# Tuning a minibinder against RppH

Our target was the RppH protein from Thermoplasmata, or possibly one domain of it. Its sequence: MGTVYAVAFKGDRFLMVFNKKRNGWEMPGGHVEDGESVEVAAKREFSEEAGYEIDILETKDIGQCHVCACLLLDRINDSPEMISDLFSAIPYDLAFDRDEYETVISWARSSVSRSGKDRHLQ

The site combined strands and loops with the face of a helix, mixing hydrophobic side chains with charged ones. Facing it was a helical minibinder of 68 residues, which began as: HLSPAERAELQRRVHKAQMATFRYELEAKARGESLLDFYQRRLAELRAQGAPPEVIAYVESVVRRLQQ

Folding the sequences together gives this model.
Amino acid sequence: MGTVYAVAFKGDRFLMVFNKKRNGWEMPGGHVEDGESVEVAAKREFSEEAGYEIDILETKDIGQCHVCACLLLDRINDSPEMISDLFSAIPYDLAFDRDEYETVISWARSSVSRSGKDRHLQ
Amino acid sequence: HLSPAERAELQRRVHKAQMATFRYELEAKARGESLLDFYQRRLAELRAQGAPPEVIAYVESVVRRLQQ
Repeated sequence: MGTVYAVAFKGDRFLMVFNKKRNGWEMPGGHVEDGESVEVAAKREFSEEAGYEIDILETKDIGQCHVCACLLLDRINDSPEMISDLFSAIPYDLAFDRDEYETVISWARSSVSRSGKDRHLQ
Repeated sequence: HLSPAERAELQRRVHKAQMATFRYELEAKARGESLLDFYQRRLAELRAQGAPPEVIAYVESVVRRLQQ
């Protein structure tokens, strides 16, 4: 099984976590465990790393990785593994190439817009 | 068989190629290109560039699904 990453929006902002090893921001995510669906893995990793629940609207298979377009829900874990923050623009210090974040955020924002849900959530 | 360092580098190449394909797909959709035409062209590109077998196999599987 591969990996999964989640792009979760609160309004027009998206949540990232800080990867101390890479000294940069990234989307919450990780490996899909044996017997675990991609959706379950994304929710588990998001809770563990950032401390929030997510509502998954669409999942894209890009090979050995899946990307989830999500709405950010309430905090459900008060002891997350990583520092997190909400961004309206991609921050300067990134764990991976900027064009990768531009790609996944652009795709995820389109998915949320098609759902119509981002206009009704705060 | 590959060393741990060689395997890590291969995984990085695979990841970058998959992300690039995703970006190009979004660009192709914006231009109105069919997914089948895009993936067939991308497959030819990846083969010509000597992309990792895993990347080529994935794109081949997408082409097969789109032809059915």

On the target, K60, D61, I62 and G63 ran from a strand into a loop. D97 sat in another loop, just ahead of the helix carrying D99, E100, T103, V104 and W107. Keep in mind that every structure and outcome here was computed, and none was measured.

## 1. M19I

We began in the binder's first helix, where M19 rested against the target's I62, E100 and V104. Put simply, M19I was predicted to make the binder stick more tightly, and this mutant became the baseline.

Isoleucine kept I62 and E100 but let go of V104. Elsewhere, the binder's H15 settled against the target's C65 and E100, and its K29 no longer sat near the like-charged target K60. Perhaps the compact, branched side chain let the helix seat better.

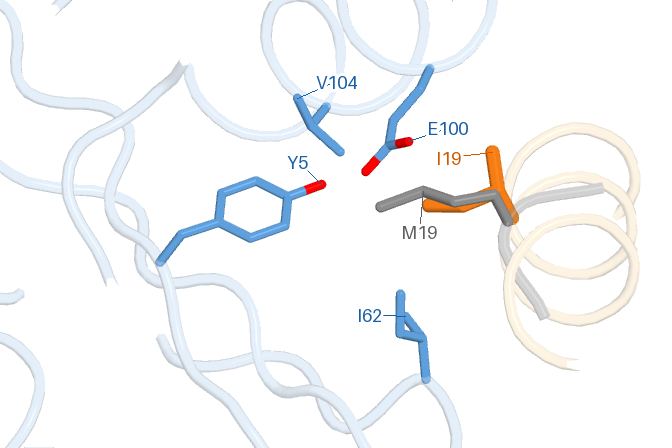
M19I beside target Y5, I62, E100 and V104, with the old side chain in gray, the new one in orange and target residues in blue. Throughout, dashed lines are the polar contacts of just the one model drawn; a bond that most other predictions lack is treated as absent in the text.

## 2. F22M

A turn further along, the binder's F22 lay among the target's K60, I62, T103, V104 and W107. With F22M, predicted binding deteriorated sharply relative to the baseline.

The mutant could not be placed reliably on the target. Methionine is hydrophobic too, so the loss suggested that this hollow needed the shape of a phenyl ring.

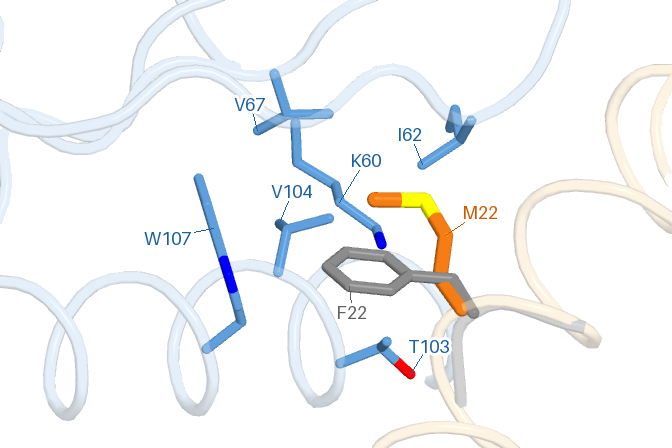
F22M laid onto the baseline pose, among target K60, I62, T103, V104 and W107.

## 3. Y24K and E54I

The binder's Y24, in the first helix, had no lasting contact with the target, while E54, in the third, only grazed the target's Q64. Adding Y24K and E54I was expected to tighten binding, and both entered the baseline.

K24 still made no stable contact, but I54 now leaned on Q64. That packing was a plausible cause, although neither mutation was tried alone.

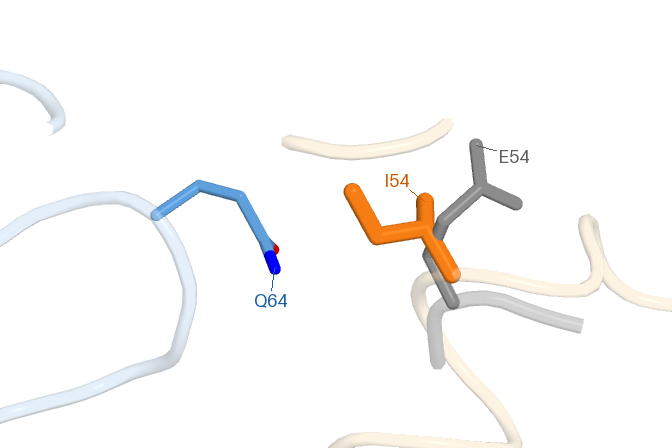
E54I next to target Q64.

## 4. H15V

Back in the binder's first helix, H15 touched the target's C65 and E100 and hydrogen-bonded to the latter. The change was H15V, and the modelled hold on the target became much looser.

Valine merely brushed the target's T3 and Y5. The binder's I19 traded target I62 for T103, and its R23 lost a salt bridge to target D99. Histidine apparently helped position the rest of the helix.

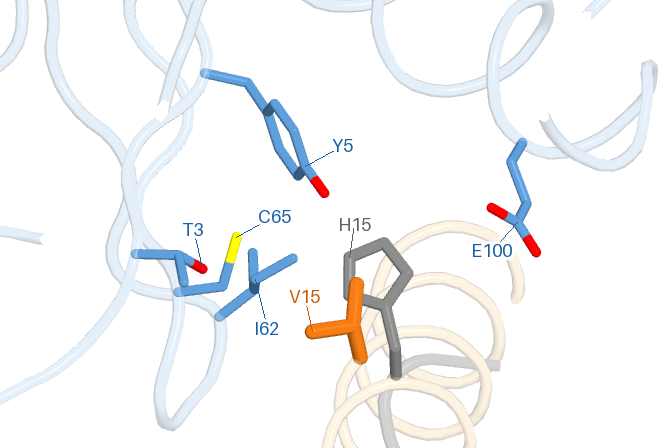
H15V with target T3, Y5, I62, C65 and E100.

## 5. H15F and Q18M

This mutant again replaced the binder's H15, the partner of target C65 and E100, along with nearby Q18, which lay against target I62 and G63. Carrying H15F and Q18M, the binder was predicted to be weaker than the baseline.

Both new side chains preserved the packing, but phenylalanine could not hydrogen-bond to E100. That may have been the cost, though Q18M could also have contributed.

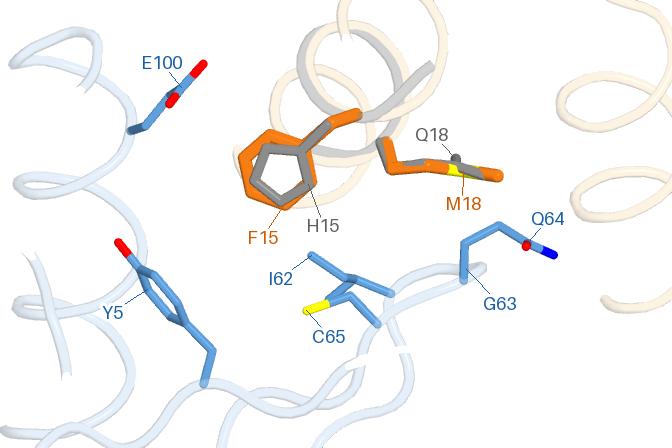
H15F and Q18M with target I62, G63, Q64, C65 and E100.

## 6. I19V

Here the binder's I19, resting on target I62 and E100, was shortened by a carbon. I19V yielded a binder expected to grip less firmly than the baseline.

Valine met E100 and T103 but missed I62. The binder's H15 also lost its hold on E100, and its R23 parted from target D99. Reaching I62 seemed to help keep these neighbours aligned.

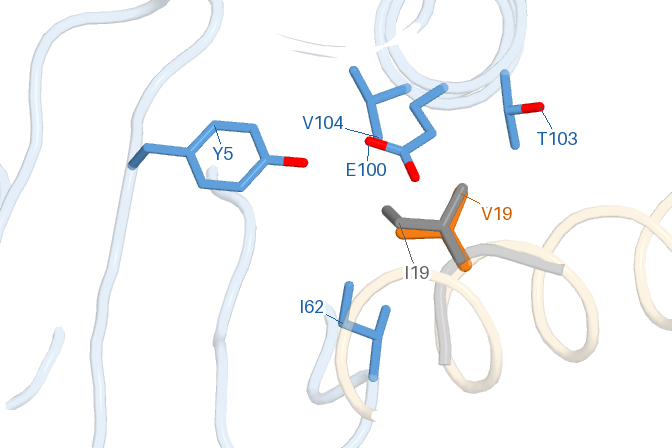
I19V with target Y5, I62, E100, T103 and V104.

## 7. I19H

The same isoleucine, between target I62 and E100, next gave way to a polar ring. In short, I19H made the binder stick far less tightly in the prediction.

Histidine still touched those residues and even hydrogen-bonded to the target's Y5. But the binder shifted, and its H15 stopped packing against target C65 and E100. The added bond probably could not pay for a poorer fit.

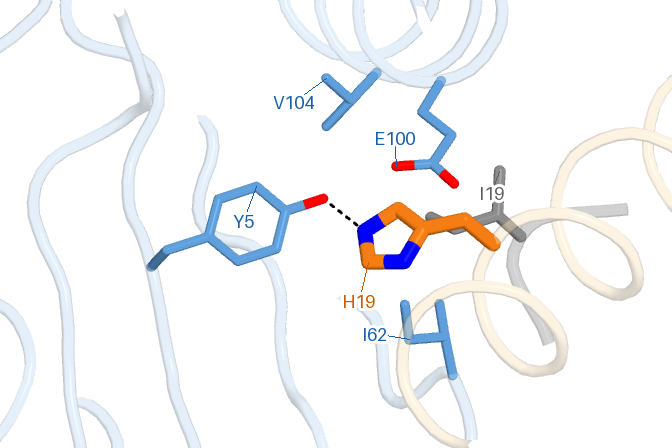
I19H with target Y5, I62, E100 and V104.

## 8. R23Q and E25A

Now consider the charges on the binder's first helix. R23 formed a salt bridge with target D99 and touched T103, while E25 paired with target K60. With R23Q and E25A, computed binding fell far below the baseline.

No trustworthy bound arrangement emerged. Neutral side chains cannot form salt bridges, which was the likely trouble, but this mutant could not tell us each mutation's share.

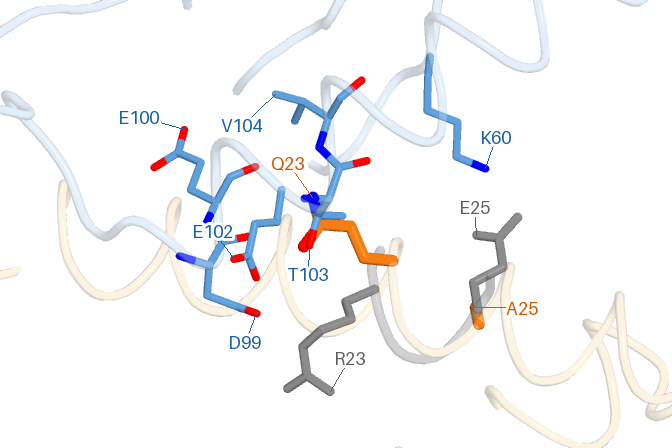
R23Q and E25A laid onto the baseline pose, near target K60, D99, E100 and T103.

## 9. Q18N

The binder's Q18 lay against I62 and G63 in the target's loop. Introducing Q18N, the same amide on a shorter stem, was expected to make binding tighter, and it joined the baseline.

Asparagine retained that packing and added a hydrogen bond to the backbone of G63. Glycine leaves its backbone accessible, and the shorter side chain presumably placed the amide at a suitable distance.

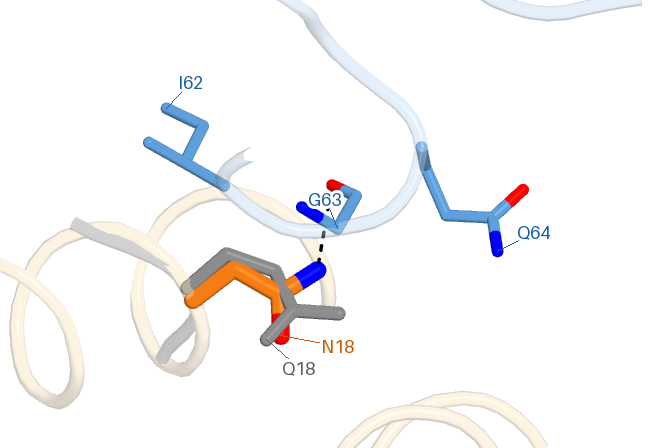
Q18N with target I62, G63 and Q64.

## 10. F22Y

We returned to the binder's F22, surrounded by target K60, I62, T103, V104 and W107. The mutation was F22Y, an added hydroxyl, and the predicted effect was a far looser hold.

There was no dependable pose to inspect. The hydroxyl may have been crowded or buried without a partner. Together with F22M, this pointed to a pocket closely matched to phenylalanine.

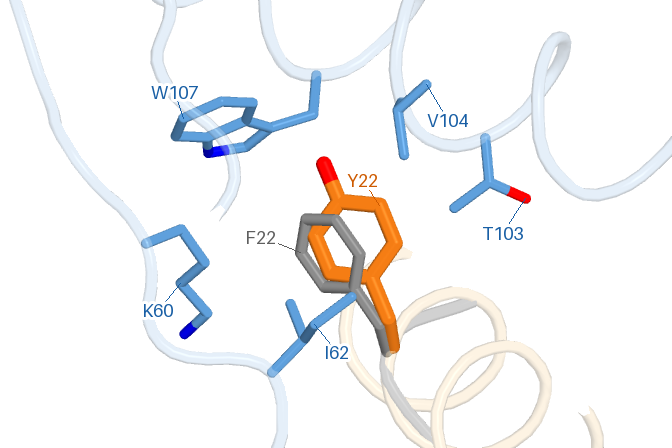
F22Y superimposed on the baseline pose, with target K60, I62, T103, V104 and W107.

## 11. L26I

Toward the end of the first helix, the binder's L26 rested on the target's W107. Carrying L26I, the binder was predicted to be about as strong as the baseline, which kept its leucine.

Isoleucine only skimmed target T103 and W107. Since the lighter contact cost little, this position probably sat at a forgiving edge of the interface.

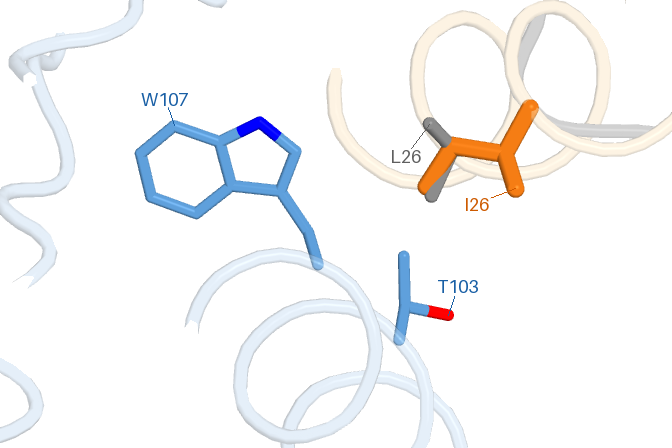
L26I with target T103 and W107.

## 12. H15Q

The binder's H15, nestled against target C65 and hydrogen-bonded to E100, was exchanged for another polar residue. H15Q gave a binder whose modelled grip was less firm than the baseline's.

Glutamine turned to the target's F96 instead, and the binder's I19 lost touch with target I62. Taken with the valine and phenylalanine mutants, this suggested that the site favored a ring and a hydrogen bond together.

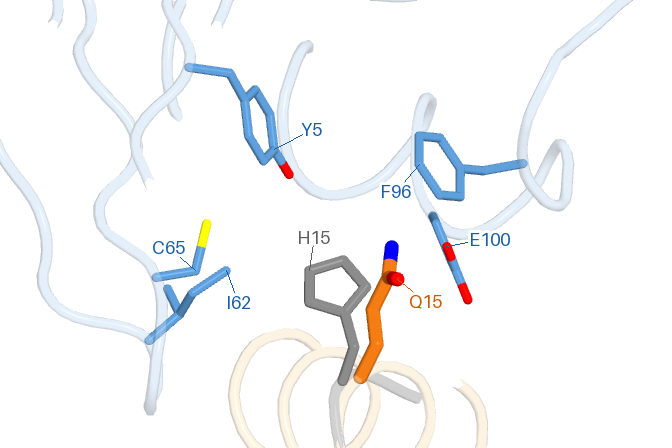
H15Q with target Y5, I62, C65, F96 and E100.

## 13. R23V

The binder's R23 paired with the target's D99 and lay against T103. Put plainly, R23V was predicted to make the binder stick less tightly.

Valine kept the contact with T103 but gave up the salt bridge. So arginine's value likely came from carrying a positive charge out to the acidic start of the target helix.

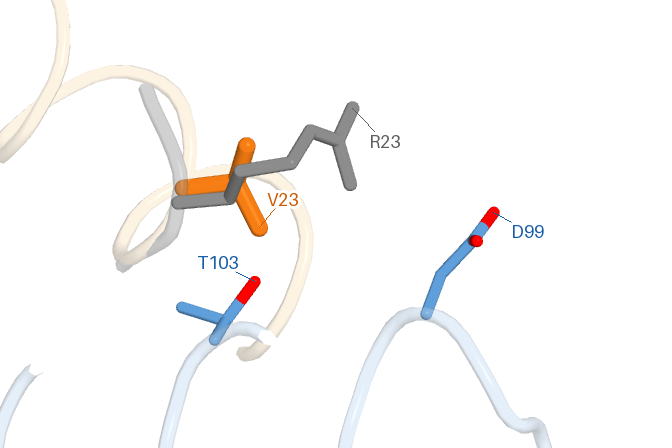
R23V with target D99 and T103.

## 14. I54L

In the third helix, the binder's I54 leaned on the target's Q64. With I54L, computed binding remained essentially unchanged, and isoleucine stayed in the baseline.

Leucine packed against Q64 as well. This contact seemed content with a hydrophobic side chain of that size, wherever it branched.

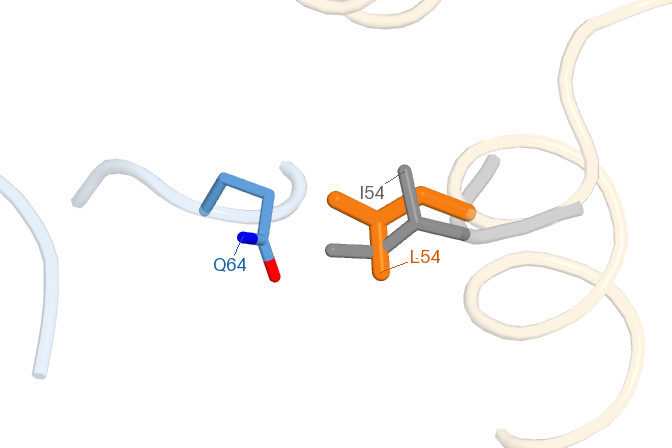
I54L next to target Q64.

## 15. E25F

In the first helix, the binder's E25 formed a salt bridge with the target's K60. Adding E25F was expected to make binding much weaker.

The mutant found no convincing position on the target, leaving no new contacts to read. An aromatic ring presumably could not replace the attraction between glutamate and lysine.

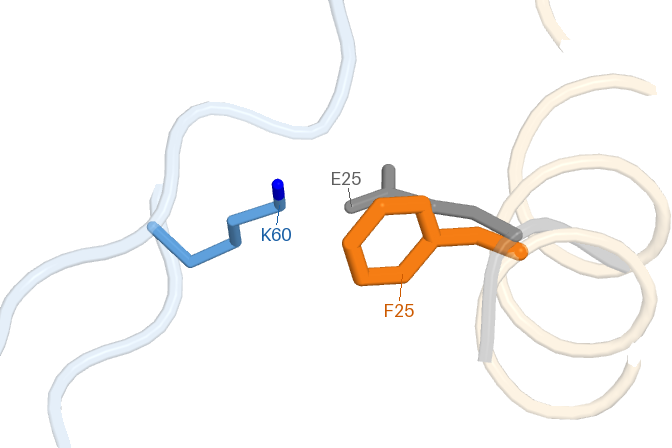
E25F laid onto the baseline pose, beside target K60.

## 16. K16E and Y58K

The binder's K16, in the first helix, paired with target D97. Its Y58, in the third, covered target I62 and G63 and hydrogen-bonded to the backbone of D61. The mutations were K16E and Y58K, and the predicted hold was much looser.

E16 had no regular partner, and K58 exchanged tyrosine's contacts for a salt bridge with D61. The binder's N18 lost I62 and its bond to G63, bonding to target Q64 instead, while its H15 left target C65. The new charge pair apparently could not offset these losses, though the two mutations' effects could not be separated.

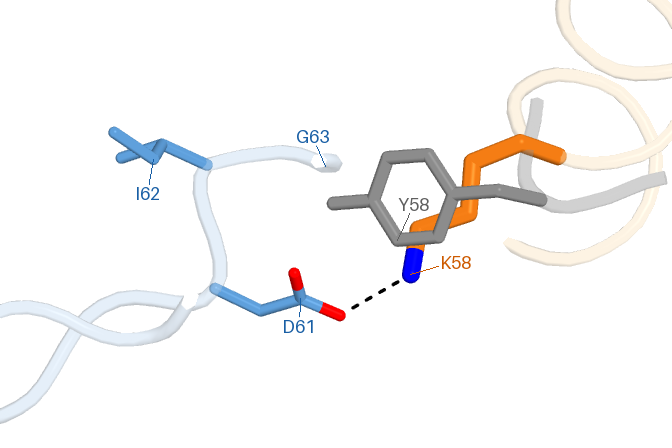
Y58K with target D61, I62 and G63.

## 17. E25K

This mutant reversed the charge of the binder's E25, the partner of target K60. Carrying E25K, the binder was computed to be far weaker than the baseline.

Its placement was too uncertain to interpret, but lysine facing lysine would plausibly repel. Since uncharged phenylalanine also fared badly, losing the negative charge may have been damaging enough by itself.

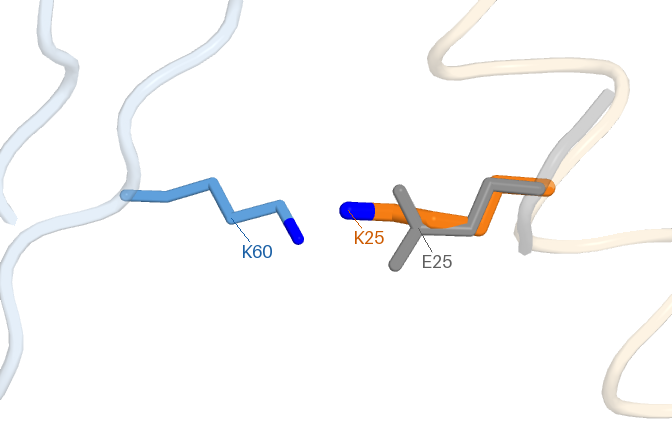
E25K superimposed on the baseline pose, beside target K60.

## 18. I19A

The binder's I19, in contact with target I62 and E100, was cut back to a methyl group. I19A yielded a binder predicted to grip less firmly than the baseline.

Alanine reached only E100, and the binder's N18 also came away from I62. As with valine, the side chain was probably too small to fill the space.

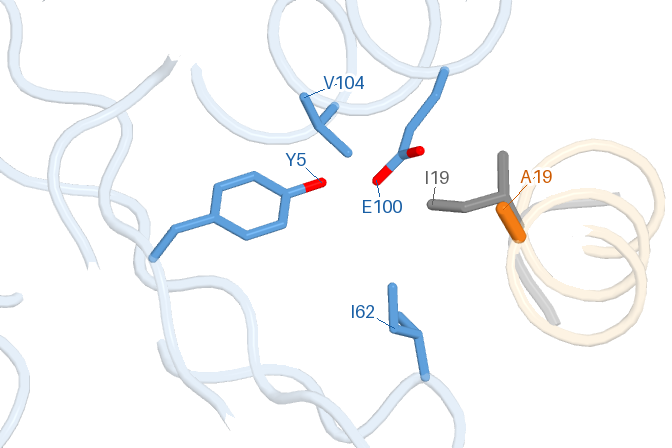
I19A with target Y5, I62, E100 and V104.

## What this target wanted

The best design carried Q18N, M19I, Y24K and E54I. It was predicted to bind far better than the starting design, with a confidently modelled interface. Its sequence: HLSPAERAELQRRVHKANIATFRKELEAKARGESLLDFYQRRLAELRAQGAPPIVIAYVESVVRRLQQ

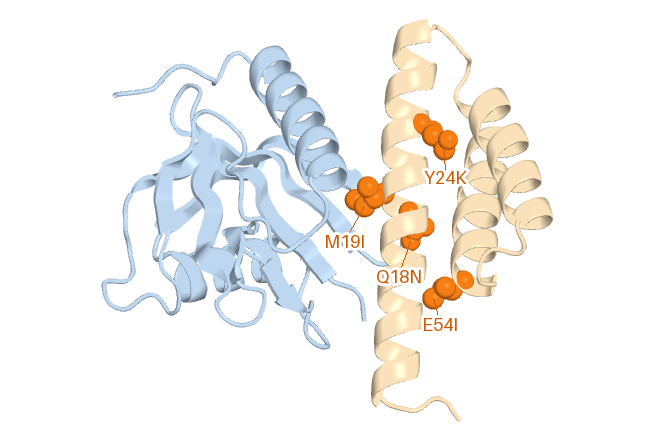
The whole final complex, with the target in pale blue, the binder in pale orange and side chains that differ from the start as orange spheres.

So what should you take away? The binder's first helix carried most of the interface. At its centre, the predictions favored phenylalanine at 22 and isoleucine at 19, both against the target's I62. Beside them, they favored histidine at 15 for target C65 and E100, and asparagine at 18 for the backbone of target G63. They also favored complementary charges, with the binder's E25 facing target K60 and its R23 facing target D99.

The binder's K16 and Y58 looked worth keeping, though they were only changed together. Its positions 26 and 54 accepted either leucine or isoleucine.

The predictions argued against shrinking the binder's position 19 or putting a polar ring there, replacing its H15, or removing the charges at 23 and 25. At position 22, they disfavored even a substitute as similar as tyrosine.